# Meeting ParE1: a nanobody interface, change by change

## The target and its site

The target is the toxin ParE1 from Flavobacterium sp. J372. ParE proteins are the toxin halves of bacterial toxin–antitoxin pairs. The sequence modelled here may be a single domain of the protein.

Target, ParE1: MQYIISEKATEDLEQIWQYTYLQWSEHQADKYYSLLIQKIELIAQNAAIGRRMDDIKEGYRYLTVGSHIIFYKNSEDEAVTIIRILHQRMDIPNRLKDG

The binder is a nanobody, a single antibody domain that reaches its target mainly through three loops: CDR1, CDR2 and CDR3. Its starting sequence is the first baseline.

Starting binder: EVQLVESGGGLVQPGGSLRLSCAASGRSIRFFSTAWFRQAPGQEREFVAGINLVGGSTLYADSVRGRFTNSRDNSKNTLYLQMNSLRAEDTAVYYCAAMHRGTKNGAFDEENVNYWGQGTLVTVSS

Predicted starting complex, target first:
Amino acid sequence: MQYIISEKATEDLEQIWQYTYLQWSEHQADKYYSLLIQKIELIAQNAAIGRRMDDIKEGYRYLTVGSHIIFYKNSEDEAVTIIRILHQRMDIPNRLKDG
Amino acid sequence: EVQLVESGGGLVQPGGSLRLSCAASGRSIRFFSTAWFRQAPGQEREFVAGINLVGGSTLYADSVRGRFTNSRDNSKNTLYLQMNSLRAEDTAVYYCAAMHRGTKNGAFDEENVNYWGQGTLVTVSS
């Protein structure tokens, strides 16, 4: 199975890692990053694991991890695309219009 | 942007060993899938070895499996390719690559590479 982490989602991961590093430690940043990557692995194995959100963005699904939400969609080649990884308190509909 | 610079290429006899390095800068490689490709004279560029970001699996082309070891050190922002038991057909320019896309079951496709290094020449000749 193929997977794609979009440029915006890569930037989201970088920002989450950096924020966690500054607020706590490198150890905590690595630990939380690993948790996010583990959940992306689960999504790539079974894209149906997240909840549908067609009423906001057709074809998208989401999975909550800690204080963040992973937004993703299926592609026709059986690839999974990670669109964004946003904090649960962000303006989700507005942030998803960019990607 | 990610800048990638390969080093460690050179002339070696069949059966010999070389260790290639790829120093990355600009962004951390921990956030990308990474790979080595190579291109022999008159041939298309081909996948050699890769590390998926998701799942962390290491993939090898059949032609190098058991002889090459791919690794990376996130703290040094550097990729490595240890090449042992080198053969004449390993002669090529070796390229370091970083990408957003990965695969659990096959080789990486060069068309999906987002960032390329400039290459380092490996010549295996008696």

Residues are numbered sequentially along each chain, not by an antibody scheme. The site combines one edge strand of the target (Q2 to I5) with neighboring helices. Those helices offer greasy and aromatic side chains, such as L13, W17, Y33 and I37, among many acids, including E7, E14, E26, D30 and E41.

Structures and outcomes alike are computed: a structure prediction model's view of the interface stands in for any measurement. Whether any of these designs really binds is unknown.

## CDR1 meets the helices, CDR3 meets the strand

Trial 1 makes two changes, F32L/G102E. In the baseline, the binder's F32 in CDR1 packs against the target's T10. G102 in CDR3 pairs backbone to backbone with the target's Y3.

When F32L/G102E is introduced into the baseline, predicted binding to the target declines sharply, and the baseline stays. The model no longer settles on a placement it trusts, so there are no new contacts to read. A bulky, charged side chain may crowd the strand where glycine had none, but the pair doesn't show which change matters.

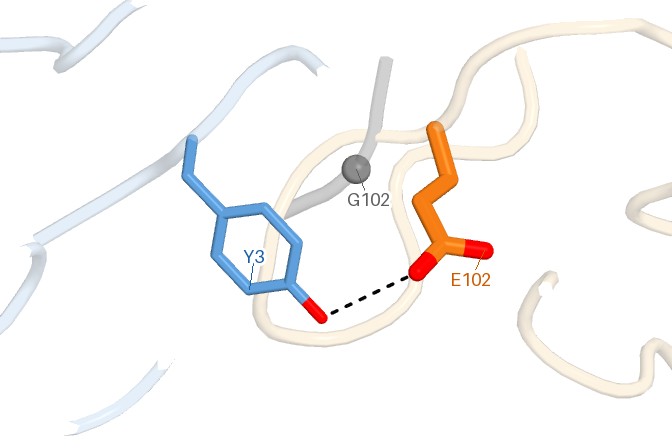
Close-up of G102E beside the target's Y3, with the old side chain in gray, the new one in orange and the target in blue. The close-ups each come from a single predicted structure, whose polar contacts are dashed; only those that persist from model to model count as bonds in the text.

Trial 2 turns to the far part of CDR3 with N105D/A107V. Neither N105 nor A107 has a steady contact with the target.

N105D/A107V on the binder: predicted binding is up versus the baseline, and this version becomes the new baseline. D105 and V107 don't make steady contacts either, so the interface offers no explanation for the gain.

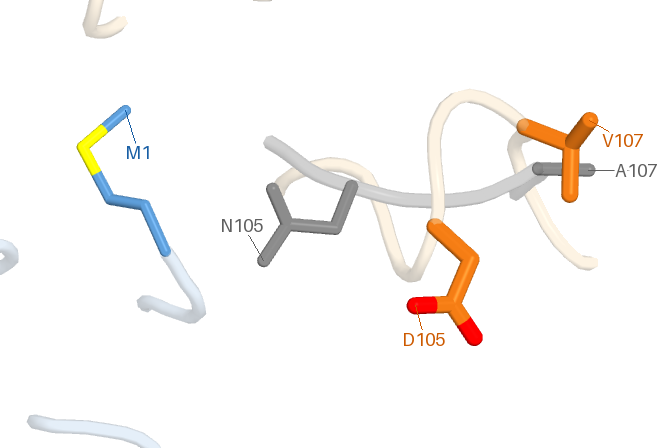
Close-up of N105D and A107V, with the target's M1 drawn.

Trial 3 is F31H/G102L. F31, in CDR1, packs against the target's L13, E14, W17 and Y33, while G102 still holds its backbone pairing with Y3.

With F31H/G102L, the modelled hold of the binder on the target loosens badly, and the baseline stays. Again no trustworthy placement emerges. Histidine is smaller and more polar than phenylalanine, which may suit this largely greasy patch poorly, though the change at G102 could be just as much to blame.

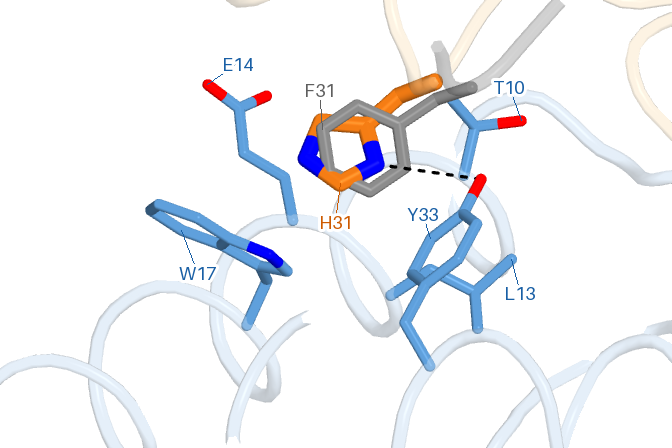
Close-up of F31H among the target's T10, L13, E14, W17 and Y33.

## CDR2 at position 54, CDR3 at position 100

Trial 4 is a single small change, V54I. V54 sits in CDR2, where its backbone hydrogen-bonds to the target's Y3 and its side chain packs on Y3, I40 and E41.

When V54I is introduced into the baseline, predicted binding declines, and the baseline stays. I54 keeps all of those contacts and adds packing on I5 and I37. The contacts alone therefore don't explain the loss; the extra carbon may simply fit less comfortably.

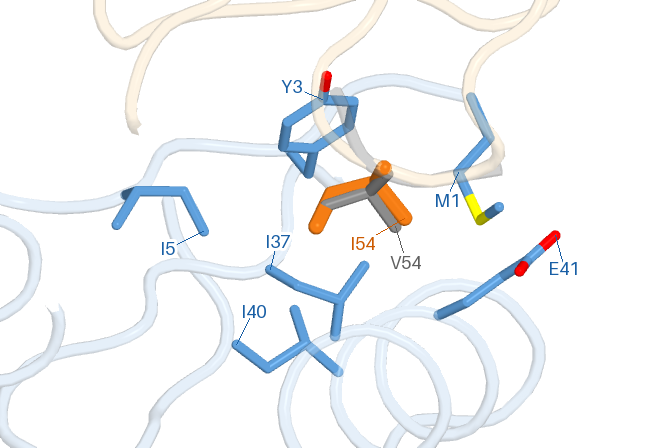
Close-up of V54I with the target's M1, Y3, I5, I37, I40 and E41.

Trial 5 joins V54Y/H100V. V54 has the contacts just described. H100, in CDR3, does several jobs: its backbone pairs with that of the target's I5, its side chain hydrogen-bonds to I5's backbone and to E7 and T10, and it packs on all three.

V54Y/H100V on the binder: predicted binding is far down versus the baseline, which stays. The model finds no reliable placement. Valine's side chain can't form hydrogen bonds, so losing histidine's may contribute, but the much larger residue at 54 confounds the reading.

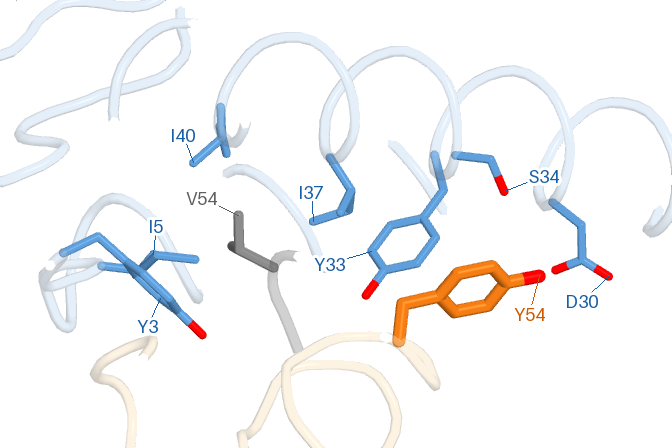
Close-up of V54Y, laid onto the earlier design's pose, with the target's Y3, I5, D30, Y33, S34, I37 and I40.

## The CDR1 side chains at 27, 30, 31 and 32

Trial 6 isolates position 31 with F31Y. The old phenylalanine packs on the target's L13, E14, W17 and Y33, and the change adds only a hydroxyl group to its ring.

With F31Y, the binder's predicted hold on the target loosens greatly, and the baseline stays. No dependable placement is left to inspect. Since this change stands alone, the loss belongs to it; the likely cause is a polar group, with its added size, in a mostly greasy setting.

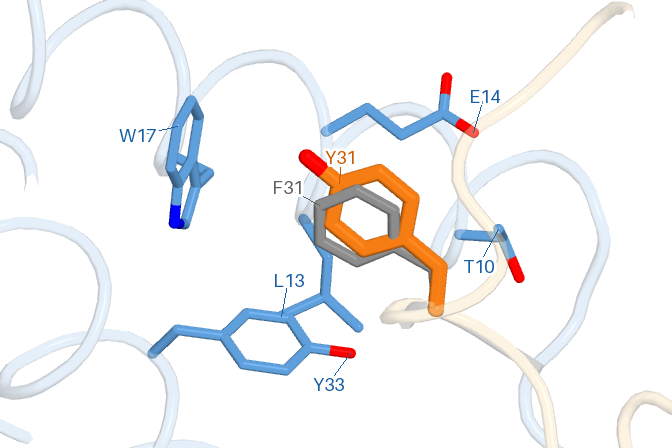
Close-up of F31Y with the target's T10, L13, E14, W17 and Y33.

Trial 7 is R30S/F32H. R30 lays its side chain against the target's W17, while its backbone hydrogen-bonds to Y33. F32 packs on T10.

When R30S/F32H is introduced into the baseline, predicted binding falls steeply, and the baseline stays. The model can't place the binder with confidence. Serine is too short to cover a tryptophan as arginine can, which may matter here, but F32H comes along with it.

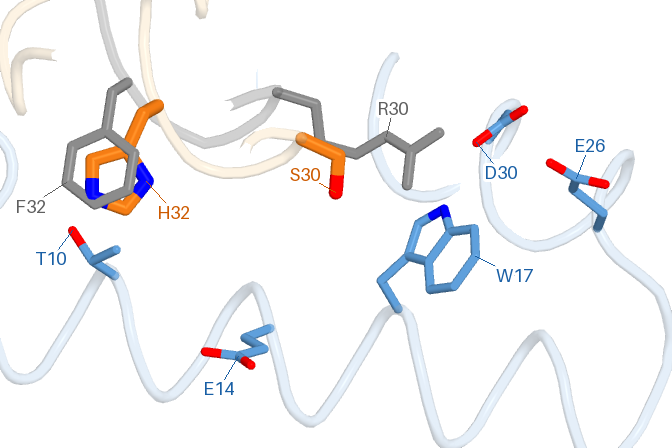
Close-up of R30S and F32H with the target's T10, E14, W17, E26 and D30.

Trial 8 is R27G/G55A. R27 forms salt bridges with the target's E7 and E14. G55, in CDR2, makes only marginal contact with E41.

R27G/G55A on the binder: predicted binding is far down versus the baseline, which stays. The placement is again uncertain. Glycine removes the positive charge that faced two acids, a plausible source of trouble, although G55A can't be ruled out.

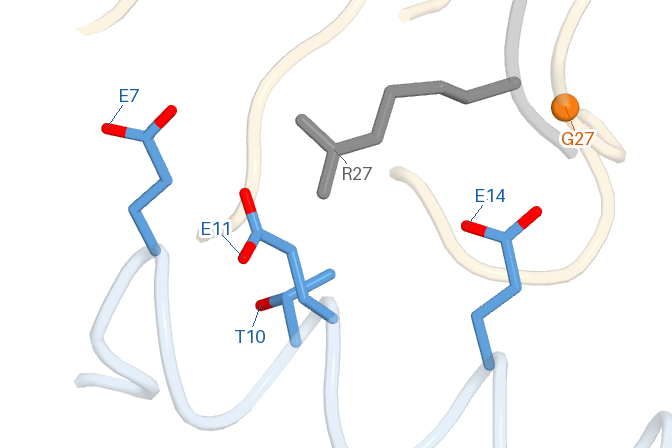
Close-up of R27G with the target's E7, T10, E11 and E14.

## CDR2 at position 53, with its neighbors

Trial 9 is L53F. L53 in CDR2 packs on the target's I37, and its backbone hydrogen-bonds to Y3.

With L53F, the modelled hold of the binder on the target tightens, and the variant becomes the new baseline. F53 gives up that backbone bond but packs on Y3, I5 and I37. Elsewhere, R30 gains a salt bridge with E26, and V54 now packs on S34 and I37. In exchange, F32 loses its contact with T10, and S33 and N52 lose hydrogen bonds to Y3. The larger aromatic ring probably pays its way by covering more greasy surface.

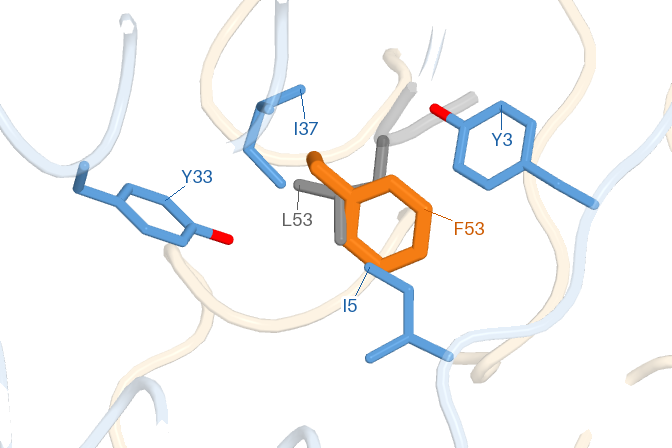
Close-up of L53F with the target's Y3, I5, Y33 and I37.

Trial 10 is F31L/R101S. F31 packs on the target's L13, E14, W17 and Y33. R101, in CDR3, hydrogen-bonds to Q2, packs on I4 and forms a salt bridge with D77.

When F31L/R101S is introduced into the baseline, predicted binding drops heavily, and the baseline stays. No confident placement survives. Leucine is greasy but lacks the flat ring, and serine lacks arginine's reach and charge; either loss could be responsible.

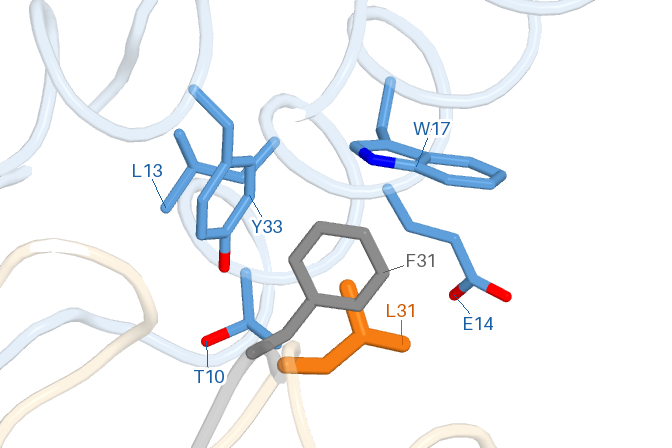
Close-up of F31L with the target's T10, L13, E14, W17 and Y33.

Trial 11 is R27K/N52W. R27 bridges the target's E7 and E14, while N52 in CDR2 only grazes Y3.

R27K/N52W on the binder: predicted binding is far down versus the baseline, which stays. The model offers no placement to trust. Lysine keeps the positive charge, so charge alone doesn't account for the result. The bulk of tryptophan at 52 is one possible cause, but the pair leaves it open.

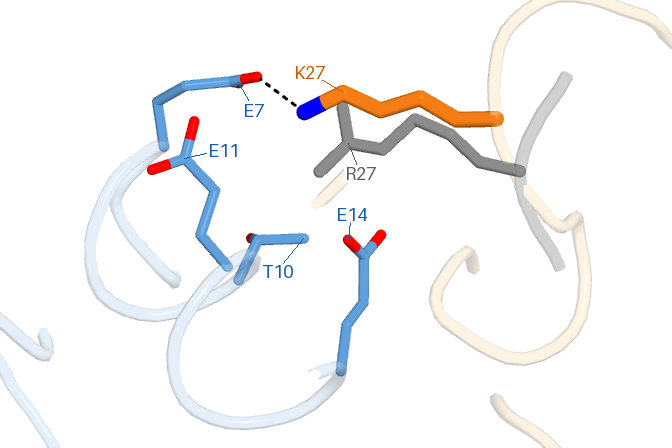
Close-up of R27K with the target's E7, T10, E11 and E14.

## CDR3 at position 101

Trial 12 is R101Y/F108Y. R101 has its hydrogen bond to the target's Q2, its packing on I4 and its salt bridge with D77. F108 has no steady contact with the target.

With R101Y/F108Y, the binder's hold on the target is predicted to tighten, and this pair sets the new baseline. Y101 keeps a hydrogen bond to Q2 and packs on it, but the contacts with I4 and D77 go. Y108 still touches nothing steadily. N52 gains hydrogen bonds to Y3 and E41, which may help offset the lost salt bridge, though the two changes can't be separated.

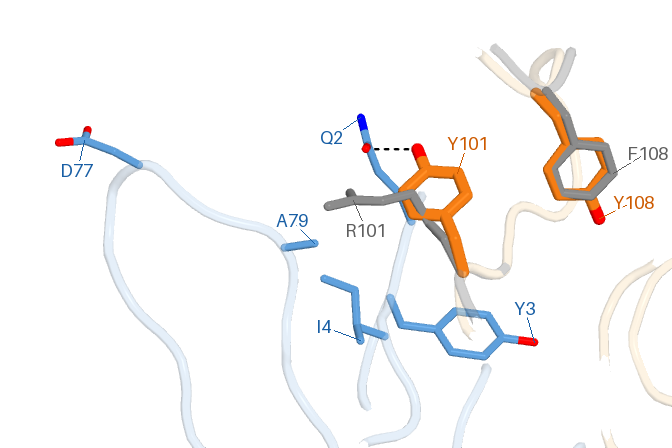
Close-up of R101Y and F108Y with the target's Q2, Y3, I4, D77 and A79.

Trial 13 tests the same position alone with Y101G. The tyrosine hydrogen-bonds to the target's Q2 and packs against it.

When Y101G is introduced into the baseline, predicted binding declines sharply, and the baseline stays. G101 has only faint contact with Y3, I4 and I5. K104 gains a backbone pairing with M1, but F31 loses its packing on L13, and N52 loses its hydrogen bonds to Y3 and E41. Glycine has no side chain with which to hold Q2, the simplest reading of the loss.

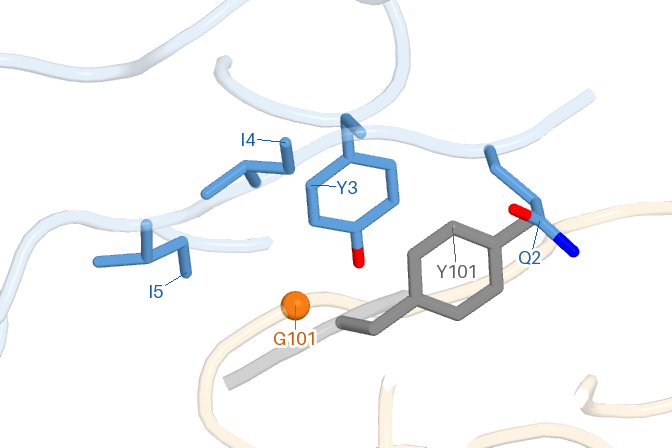
Close-up of Y101G with the target's Q2, Y3, I4 and I5.

## CDR1 at positions 27 and 31

Trial 14 places F31Y in the current baseline. F31 still packs on the target's L13, E14, W17 and Y33, now with F53 and Y101 elsewhere in the interface.

F31Y on the binder: predicted binding is far down versus the baseline, which stays. The model again fails to commit to a placement. The earlier inference still fits: the added hydroxyl sits poorly in largely greasy surroundings, and the improvements elsewhere don't rescue it.

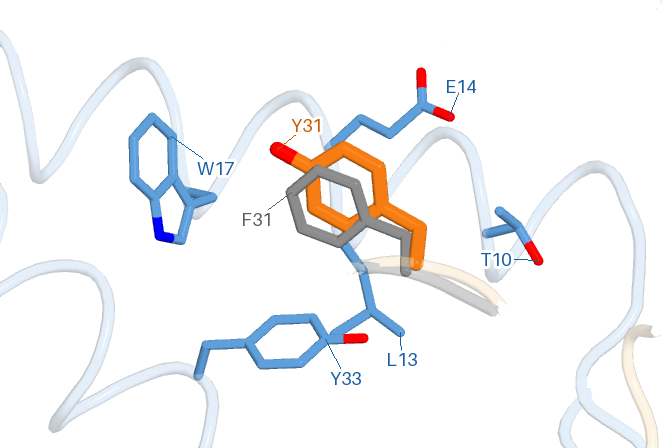
Close-up of F31Y in the later design, with the target's T10, L13, E14, W17 and Y33.

Trial 15 is R27Y/F31N. R27 bridges the target's E7 and E14, and F31 fills its usual patch.

With R27Y/F31N, the modelled hold of the binder on the target loosens severely, and the baseline stays. The binder also sits differently. Y27 packs on Y3, while N31 packs on I5 and has a backbone hydrogen bond to Y33. The pair removes both a charge that faced acids and a greasy ring, so the shift can't be assigned to one change.

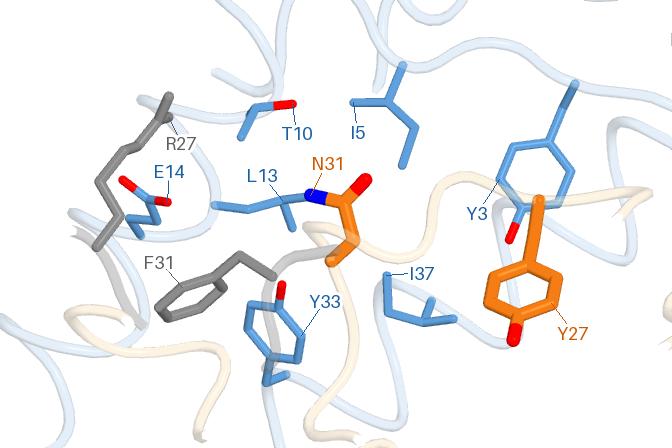
Close-up of R27Y and F31N with the target's Y3, I5, T10, L13, E14, Y33 and I37.

Trial 16 isolates position 27 with R27L. The old arginine holds salt bridges with the target's E7 and E14.

When R27L is introduced into the baseline, predicted binding declines, and the baseline stays. L27 finds no steady contact, and H100 loses its hydrogen bond to E7. An uncharged leucine can't pair with the two acids, which probably explains the loss.

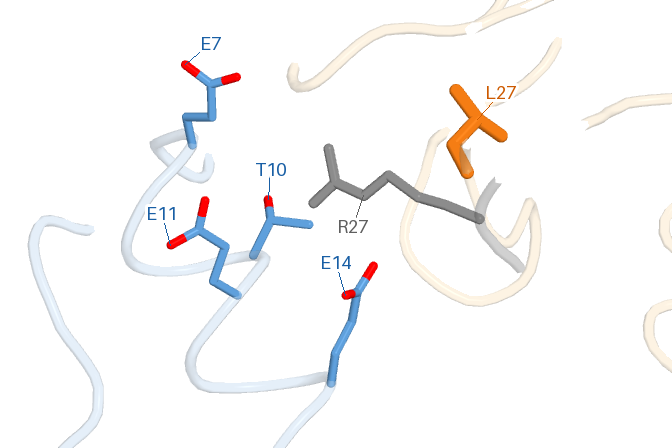
Close-up of R27L with the target's E7, T10, E11 and E14.

## Three loops together: positions 31, 53 and 101

Trial 17 is F31M/F53Y. F31 packs on the target's L13, E14, W17 and Y33; F53 packs on Y3, I5 and I37.

F31M/F53Y on the binder: predicted binding is down versus the baseline, which stays. Both new residues touch the same target residues as the old ones, and D105 even gains a hydrogen bond to M1's backbone. The contact picture doesn't explain the decline.

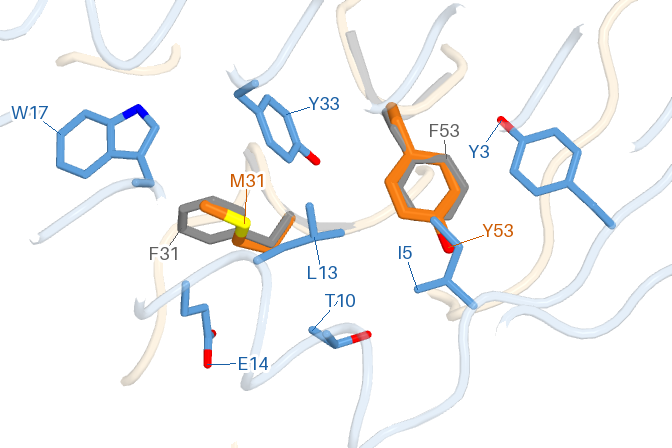
Close-up of F31M and F53Y with the target's Y3, I5, T10, L13, E14, W17 and Y33.

Trial 18 is F53V/Y101Q. F53 packs on the target's Y3, I5 and I37, and Y101 both hydrogen-bonds to Q2 and packs on it.

With F53V/Y101Q, the binder's predicted hold on the target loosens dramatically, and the baseline stays. V53 reaches only I37, and Q101 keeps the hydrogen bond but not the packing. K104 gains a backbone pairing with M1, while N52 loses its bonds to Y3 and E41, and V54 its contact with S34. Two smaller contact surfaces fit the decline, without showing which counts more.

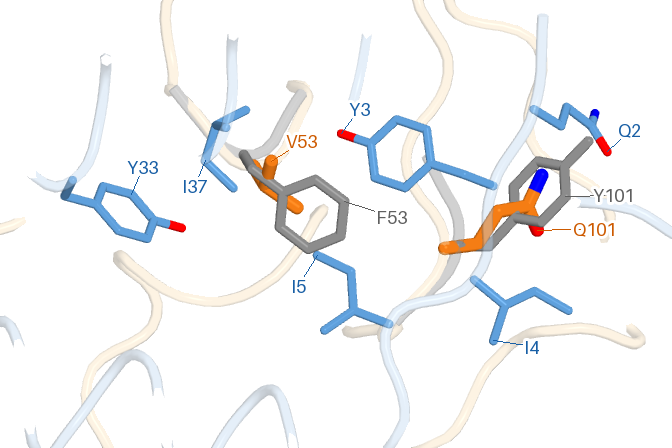
Close-up of F53V and Y101Q with the target's Q2, Y3, I4, I5, Y33 and I37.

## The design that comes out ahead

The best design overall is the baseline set in trial 12. It carries L53F, R101Y, N105D, A107V and F108Y, and its predicted binding is far better than the starting binder's.

Final binder: EVQLVESGGGLVQPGGSLRLSCAASGRSIRFFSTAWFRQAPGQEREFVAGINFVGGSTLYADSVRGRFTNSRDNSKNTLYLQMNSLRAEDTAVYYCAAMHYGTKDGVYDEENVNYWGQGTLVTVSS

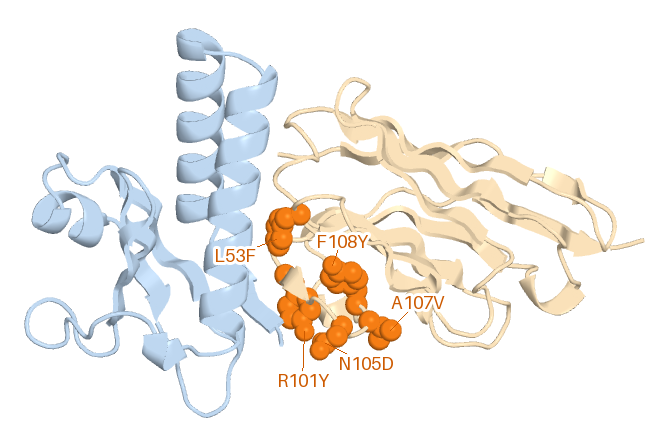
The whole final complex, with the target in pale blue, the binder in pale orange and the side chains that differ from the start as orange spheres.

## What this target wants from a binder

The predictions favor a binder that matches the site's two characters, greasy and acidic, while lining CDR3 along the edge strand. At position 31, they favor phenylalanine against L13, E14, W17 and Y33. Tyrosine fares far worse alone in two different baselines. Histidine, leucine, asparagine and methionine also appear in losing variants, but always with another change.

Position 27 wants a positive charge facing E7 and E14: leucine alone weakens predicted binding. Arginine is the safe choice, since lysine was only tried beside N52W. Arginine at 30 also looks worth keeping, as it covers W17 and, in the final model, bridges E26 and D30, but its one replacement came paired.

In CDR2, a phenylalanine at 53 is favored over leucine for covering Y3, I5 and I37. At 54, valine is preferred to the slightly larger isoleucine, even though isoleucine makes more contacts. More contact isn't always better.

In CDR3, position 101 wants a side chain that can engage Q2. Tyrosine does so by hydrogen bonding and packing, and glycine in its place is costly. H100 and G102 look worth preserving for their bonds to the strand, with the caution that neither was changed alone. Finally, positions 105, 107 and 108 accompany gains without steady target contacts of their own, so their role remains unexplained.